# A nanobody against an acyl carrier protein

The target is the acyl carrier protein of Cyclobacterium xiamenense, from a family of small helical proteins that carry growing acyl chains between enzymes.

Target sequence: MGLQRQPMESKFIAIIGYVLELEEQTLELSDRFDAFPEWDSMAQLTLMSELKEKFAFAIEASELRSVETLGELYRRIQAETPKY

The binder is a nanobody of 122 residues, numbered sequentially along the chain and not by an antibody scheme.

Starting sequence: QVQLQESGGGLVQAGGSLRLSCAVSGSIFRILVTDWYRQAPGKQRELVASLSSSGSTNYADSVKGRFTITRDNAKNTVYLQMNSLKPEDTAVYYCHAFVIEYSAGRSLEDYWGQGTQVTVSS

The two are predicted to dock like this:
């Protein structure tokens, strides 16, 4: 079911933009988290909270800090999100 | 609070056209993503069309080339133009918006409309 992935990706990018206070069109899945000066401890906690609320996806702070790119995180969310 | 109100549904013969509207109102800071979903009796709700804040669109394969999603930002209204309708398009159509709203500060929220019935007769 490829349809769920398209809305899911747009929602994910929107959440990242919201957390980092950046425009969504400036973000790509290939972007690295460590390239954003806005990616600090507060942003990480905020992202953890939003992912749990919006995707039912739980991740520890230490694990989140080990993620390199936006796409890597997105693929983990896709793998753990039940369809529908 | 943010509210979504669909309109434009109804009964149409196969091959016909309809335009659905979804008016978004309330304490909106920014609309990020707008979508149309549909649900036929006994089936799961499925994505039909999606429109991002950057203007990018995505469509279900079953409607590609027949349906067009657009947004009028001045009116905060999302449209779904449905052409060449088929009986299998019969469903309740729901609009969905992912927004930043003004409620107890700024918050990121999902909102759904109540749905509008589209019935396509053969």
């Amino acid at each position: 079911m490829g349809l769920q992935r398209q809305p899911m990706e747009s929602k994910f990018i929107a959440i990242i933009g919201y957390v980092l206070e950046l425009e969504e069109q400036t973000l790509e899945l290939s972007d690295r988290f460590d390239a954003f000066p806005e990616w600090d401890s507060m942003a990480q906690l905020t992202l953890m909270s939003e992912l749990k609320e919006k995707f039912a996806f739980a991740i520890e702070a230490s694990e989140l800090r080990s993620v390199e790119t936006l796409g890597e995180l997105y693929r983990r969310i896709q793998a753990e999100t039940p369809k529908y | 609070q943010v509210q979504l109100q669909e309109s434009g549904g109804g009964l149409v013969q196969a091959g016909g056209s309809l335009r659905l509207s979804c008016a978004v109102s309330g304490s909106i800071f920014r609309i990020l993503v707008t979508d149309w979903y549909r649900q036929a009796p006994g089936k799961q709700r499925e994505l039909v069309a999606s429109l991002s804040s950057s203007g990018s669109t995505n469509y279900a394969d079953s409607v590609k080339g027949r349906f067009t999603i657009t947004r009028d930002n001045a009116k905060n209204t999302v449209y779904l133009q449905m052409n060449s309708l088929k009986p299998e398009d019969t469903a309740v159509y729901y609009c969905h918006a992912f927004v930043i709203e003004y409620s107890a500060g700024r918050s990121l929220e999902d909102y759904w409309g109540q749905g509008t019935q589209v019935t396509v007769s053969s």

The site on the target is mostly helical. One stretch presents P7, S10, K11, A14, I15 and Y18, with E50 and K54 coming from later in the chain. Around these lie Q4, R5 and Q6 in the N-terminal loop and a polar, largely acidic run of E21, E23, E24 and Q25.

Nothing here was tested at the bench: all structures and effects on binding are model predictions. Each trial is built on and compared with the working design, the best sequence so far.

## CDR3 and the target's helical face

Trial 1 makes the edit L108M in CDR3. The starting design cannot be placed reliably on the target, so the leucine has no contacts to report. Predicted binding is improved, and this becomes the working design. M108 lies against target I15, Y18 and E50, and its backbone forms a hydrogen bond with target K54. A flexible, nonpolar side chain plausibly suits this partly hydrophobic patch, though the contacts do not say why leucine falls short in this background.

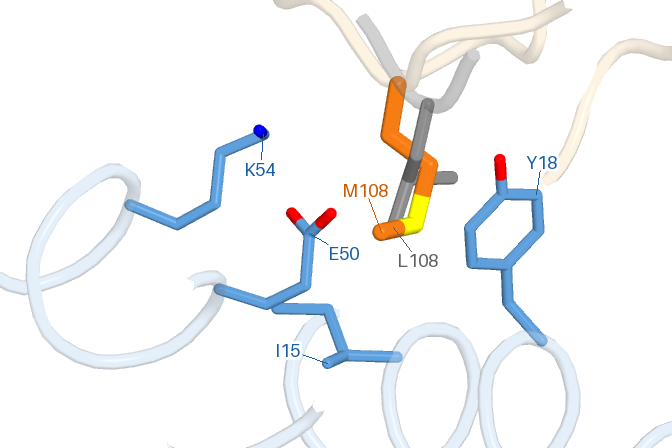
L108M beside target I15, Y18, E50 and K54, with the old side chain gray, the new one orange and target residues blue. These views use one predicted model apiece and draw its polar contacts as dashes; the text goes by what most predictions agree on, which may be fewer bonds.

Trial 2 combines V33P in CDR1, where valine touches target S10, with M108L, which replaces the methionine on the I15 and Y18 patch. Predicted binding is sharply reduced, and the complex loses its defined arrangement. Proline removes a backbone NH and may distort CDR1, but undoing the previous edit could also contribute.

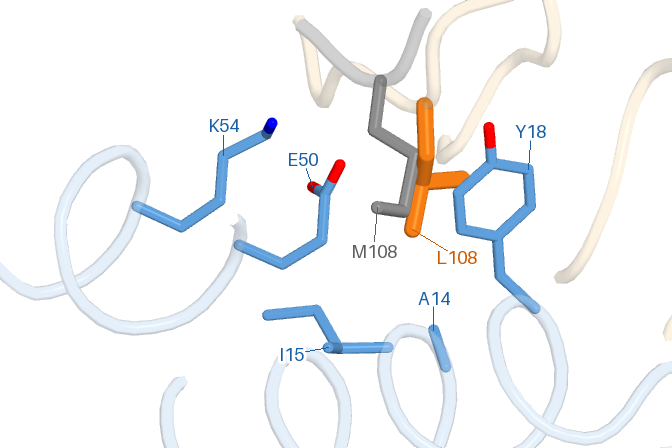
M108L with target A14, I15, Y18, E50 and K54.

## CDR2 and the neighboring loops

In trial 3 the edit is S54E, at a CDR2 serine resting against target Q25. It is predicted to weaken binding, and no dependable binding mode remains. The likely trouble is charge, since the glutamate would sit near target E23 and E24.

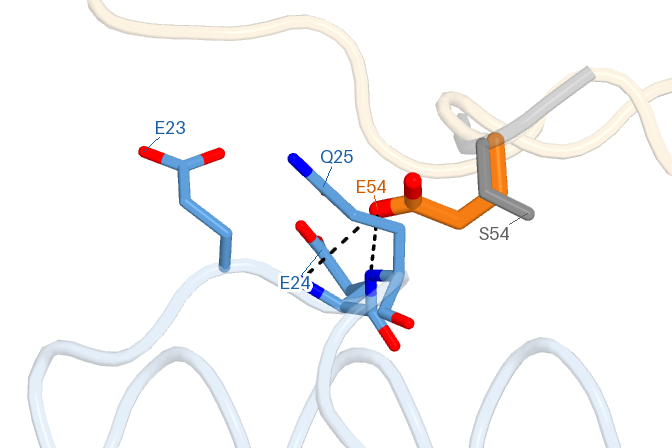
S54E with target E23, E24 and Q25.

Trial 4 changes that same serine and its neighbor, with S53D and S54N. Binder S53 forms a hydrogen bond with target E24. Predicted binding is reduced, and the nanobody's placement becomes uncertain. Aspartate would trade a hydroxyl donor for a carboxylate facing another carboxylate, although the larger asparagine may share the blame.

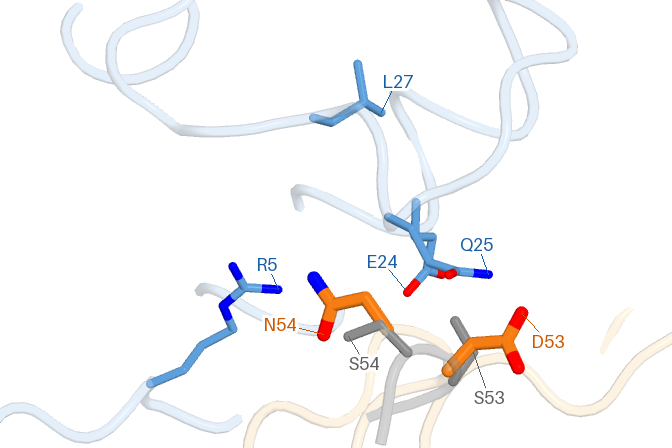
S53D and S54N with target R5, E24, Q25 and L27.

Trial 5 pairs Y59G, at a CDR2 tyrosine with no persistent target contact, with M108R, at the methionine touching target I15, Y18 and E50. The pair is predicted to weaken binding greatly, leaving no settled complex. Arginine would bring a positive charge to the nonpolar patch and close to target K54, while glycine could loosen the nanobody's own fold.

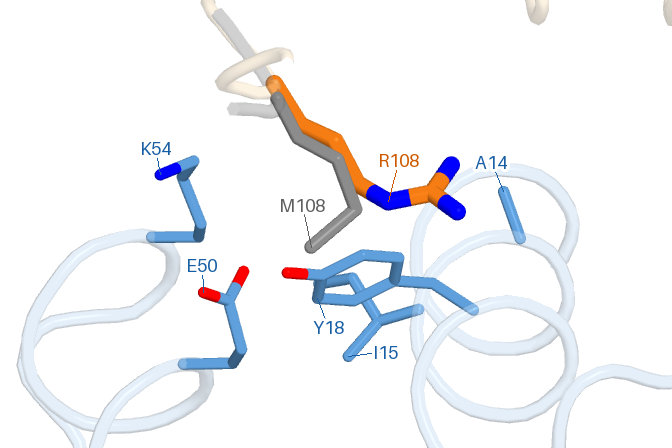
M108R with target A14, I15, Y18, E50 and K54.

Trial 6 tests N58T in CDR2 and I100F in CDR3. The asparagine contacts target Q6, and the isoleucine leans on target Y18. Predicted binding is reduced. With no trustworthy placement to inspect, the cause could be threonine's shorter reach, phenylalanine's bulk or both.

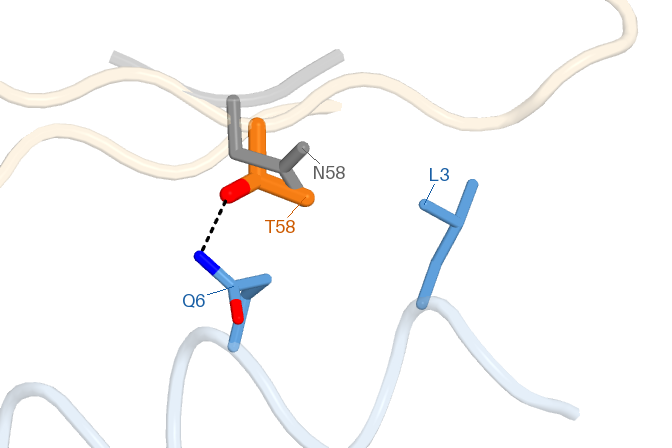
N58T with target L3 and Q6.

Trial 7 introduces L32H in CDR1, where leucine covers target A14. Here predicted binding is strongly reduced, and the docking is no longer well defined. An alanine methyl offers nothing to a histidine's polar nitrogens, so an aliphatic partner is probably the better match.

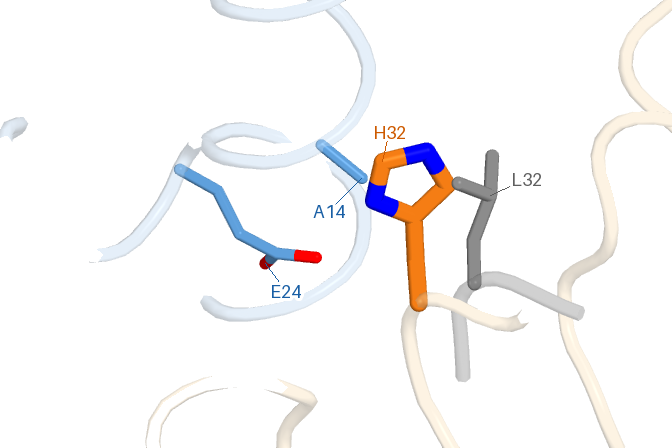
L32H with target A14 and E24.

Trial 8 makes R106L in CDR3, at a residue whose backbone is hydrogen bonded to target Y18. Predicted binding is essentially unchanged, and the working design stays as it is. Leucine keeps the same bond, as one would expect of a main-chain contact.

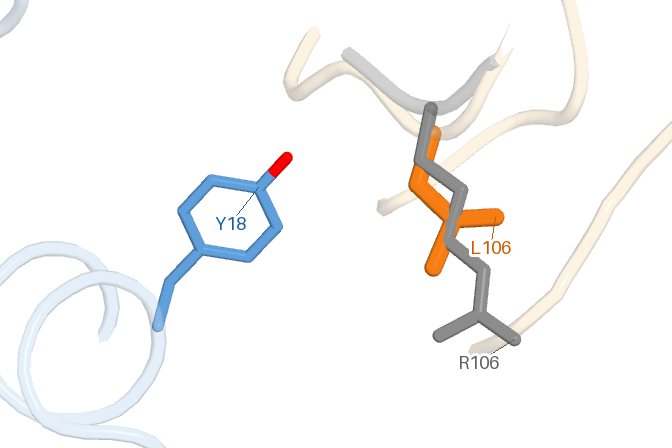
R106L with target Y18.

## CDR2 and the target's N-terminal region

Trial 9 brings together S52R and Y59S in CDR2. Binder S52 only grazes target S10, and Y59 has no lasting contact. These edits are predicted to weaken binding severely, and the model cannot settle on a complex. Arginine may be too long for the space, or repelled by target R5. This is also another loss involving binder Y59, though that residue is never changed alone.

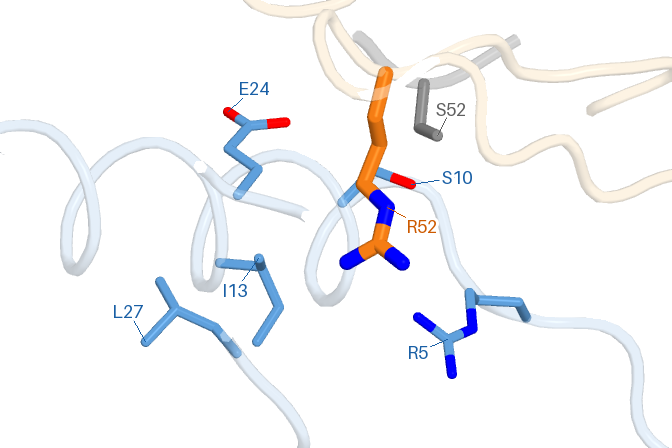
S52R with target R5, S10, I13, E24 and L27.

Trial 10 is S50Y, at a binder serine that sits against target P7. Predicted binding is much reduced, with no reliable docking. If serine already reaches the proline, there is probably little room for an aromatic ring.

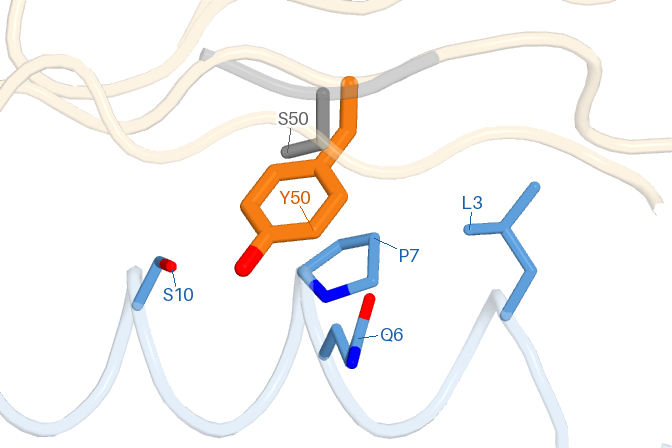
S50Y with target L3, Q6, P7 and S10.

Trial 11 is N58Y, replacing the binder asparagine that touches target Q6. Predicted binding is improved, and the tyrosine is carried forward. It spreads across target Q4, Q6 and P7. Aromatic rings pair well with proline, and this position seems to have the space for one that binder position 50 lacks.

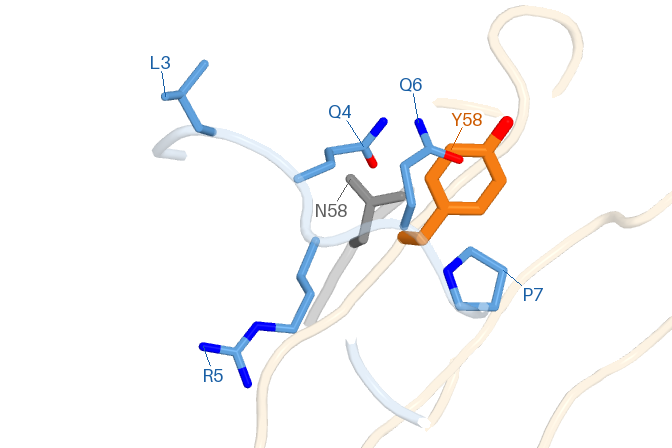
N58Y with target L3, Q4, R5, Q6 and P7.

## The CDRs across the central helix

Trial 12 combines S53N, at the binder's hydrogen bond to target E24, with F98G, at a CDR3 ring lying on target K11, I15 and K54. Predicted binding is greatly reduced, and the binding mode becomes indeterminate. Glycine would leave a gap over the isoleucine and the aliphatic stems of the lysines. That is an attractive explanation, but the loss of the serine cannot be separated from it.

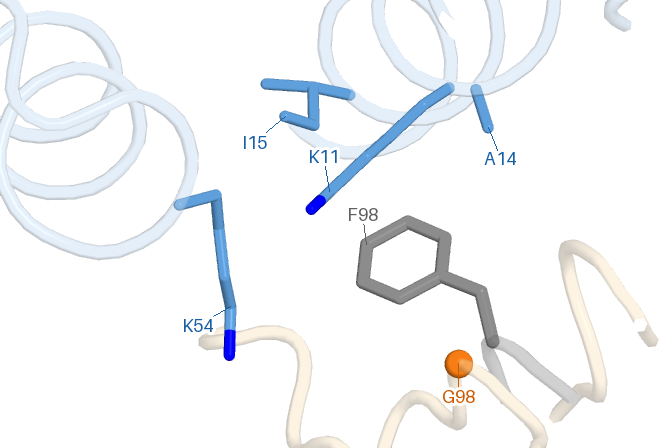
F98G with target K11, A14, I15 and K54.

Trial 13 makes V33I and S52T, each adding one carbon. Binder V33 rests on target S10, which binder S52 just brushes. Together they are predicted to strengthen binding substantially, and both join the working design. I33 now reaches target K11 as well as S10, while T52 lightly touches S10 and E24. Elsewhere, binder S50 leaves target P7, and a main-chain hydrogen bond between binder T57 and target R5 disappears. The nanobody may be reseating for a closer fit to the helix, though neither edit can be credited alone.

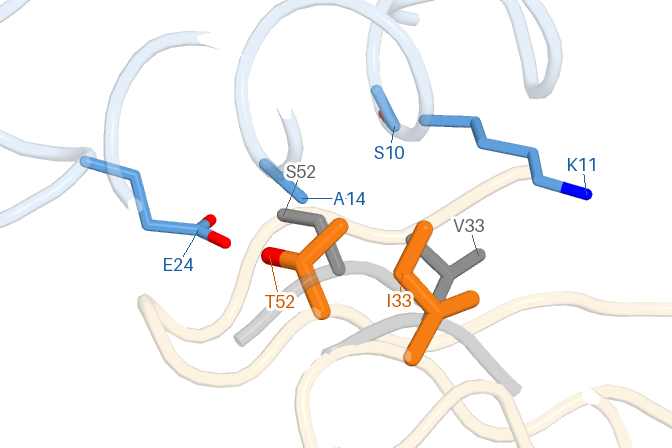
V33I and S52T with target S10, K11, A14 and E24.

Trial 14 tests E101D and M108L in CDR3. Binder E101 has no consistent target contact, while M108 covers target I15, Y18 and E50 and bonds to K54 through its backbone. Predicted binding is improved, so both edits are kept. D101 still makes no steady contact, and L108 retains the methionine's interactions while also lying against target K54. Binder I33 gains target A14, and binder S54 gains backbone and side-chain hydrogen bonds to target E24. Binder E109 no longer sits near the like charge of target E53, but binder D110 loses a salt bridge to target K11.

Leucine at 108 is thus compatible with a well-defined complex, perhaps because CDR1 and CDR2 now hold the nanobody in place. The gain itself could come from either edit.

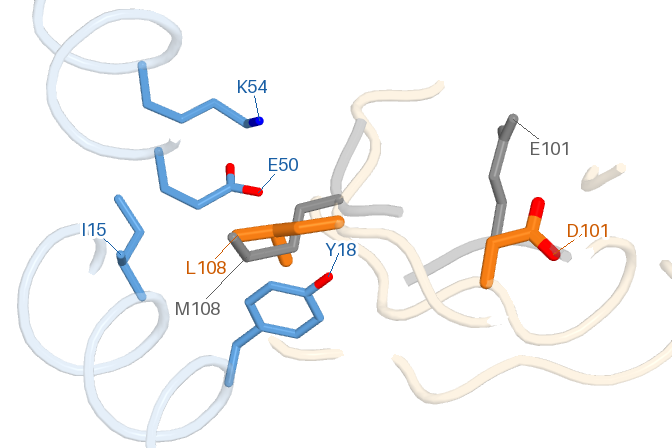
M108L and E101D with target I15, Y18, E50 and K54.

Trial 15 introduces T52W, at the binder threonine that skims target S10 and E24. The edit is predicted to weaken binding. Tryptophan does contact target R5, S10 and I13, with a hydrogen bond to S10. Binder R30 also switches its salt bridge from target E23 to E24, and binder R106 gains one to target E21. However, binder I33 loses target A14, and the backbone of binder S54 releases target E24. The ring appears to make its own contacts at the expense of its neighbors' fit.

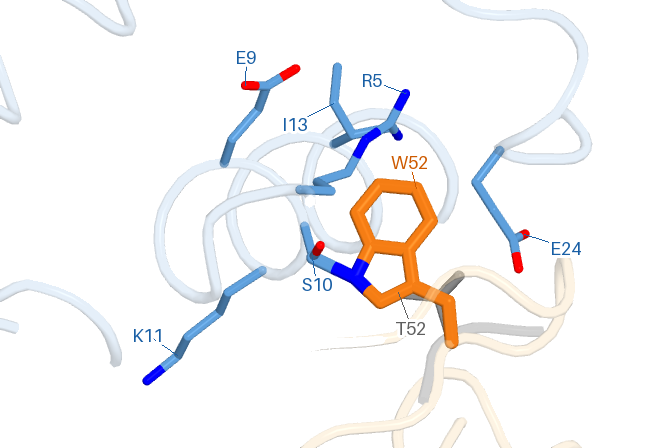
T52W with target R5, E9, S10, K11, I13 and E24.

Trial 16 is R106S. By now the binder arginine lies along target Y18 and E21, and it bonds to the backbone of Y18 in addition to keeping its own main-chain bond. Predicted binding is about the same, and the edit is not adopted. Serine preserves the main-chain bond and forms a side-chain bond to Y18, while binder I33 loses target A14 and binder L108 no longer lies against target K54. As with leucine here, the backbone seems to be what counts.

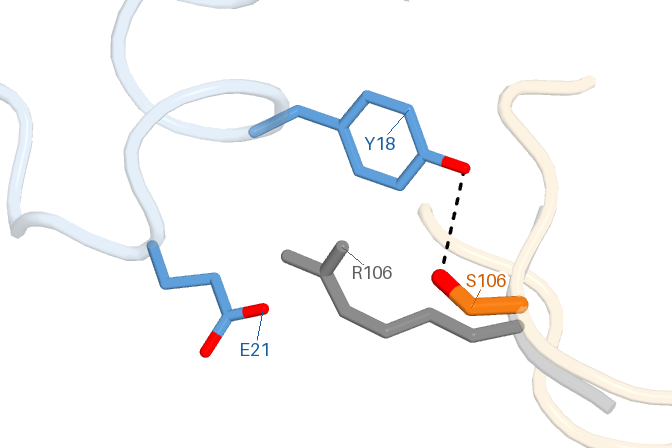
R106S with target Y18 and E21.

Trial 17 makes I33W, where the binder isoleucine spans target S10, K11 and A14. Predicted binding is drastically reduced. Tryptophan touches only S10, binder L32 comes off target A14, and binder S54 loses its hydrogen bonds to target E24. A new salt bridge from binder R106 to target E21 does not compensate. The indole probably props the nanobody away from the helix.

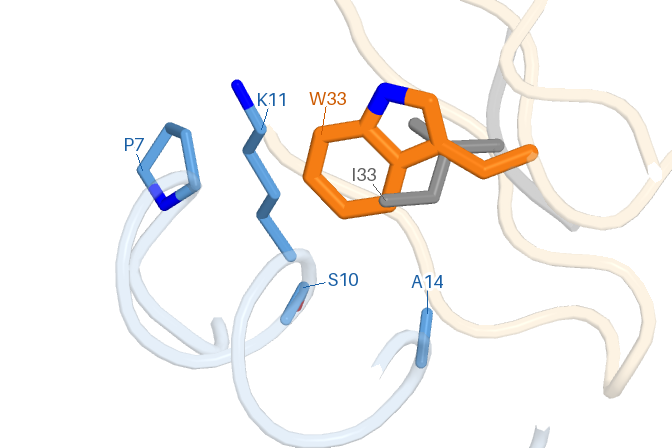
I33W with target P7, S10, K11 and A14.

Trial 18 is I100V, shortening the binder side chain that rests on target Y18. It leaves predicted binding effectively unchanged, and isoleucine is retained. Valine still reaches the tyrosine, suggesting that the extra carbon is dispensable. Binder R30 loses its salt bridge to target E23 at no evident cost.

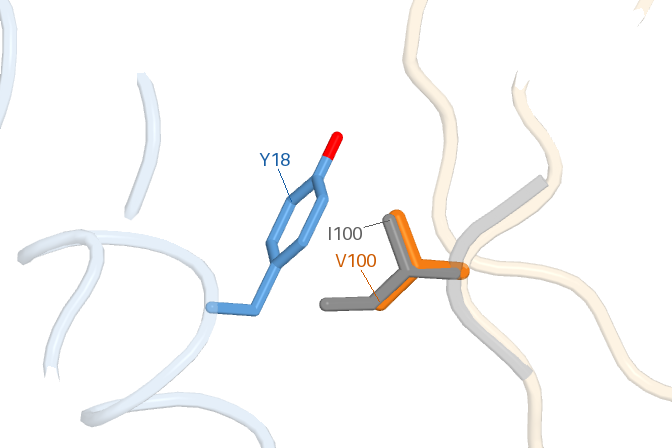
I100V with target Y18.

## The interface as a whole

The best design overall is the one from trial 14. It differs from the start by V33I, S52T, N58Y and E101D, with position 108 back at leucine. Its predicted binding is greatly improved over the start, and its interface is modelled with confidence.

Final sequence: QVQLQESGGGLVQAGGSLRLSCAVSGSIFRILITDWYRQAPGKQRELVASLTSSGSTYYADSVKGRFTITRDNAKNTVYLQMNSLKPEDTAVYYCHAFVIDYSAGRSLEDYWGQGTQVTVSS

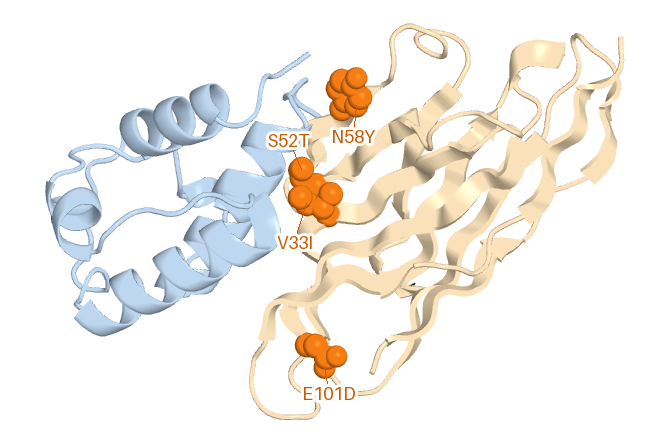
The final complex, with the target pale blue, the binder pale orange and side chains that differ from the start as orange spheres.

The predictions favor a close-fitting, nonpolar cover for the target's helical face. Binder L32 and I33 cover target S10, K11 and A14, and should be aliphatic and of moderate size. Binder F98 spans target K11, A14, I15 and K54, and is best kept large and hydrophobic, although it was never tested alone. Leucine or methionine at binder 108 suits the patch around target I15 and Y18, and isoleucine or valine serves at binder 100. Binder 106 tolerates varied side chains while its backbone bonds to target Y18.

Around that core, the predictions favor tyrosine at binder 58, which joins framework L47 on target P7, and small hydroxyl side chains at binder 53 and 54 to bond with target E24. They argue against acidic residues facing that glutamate, histidine at binder 32, and large aromatics at binder 33, 50 and 52, where the target appears to leave room only for compact side chains.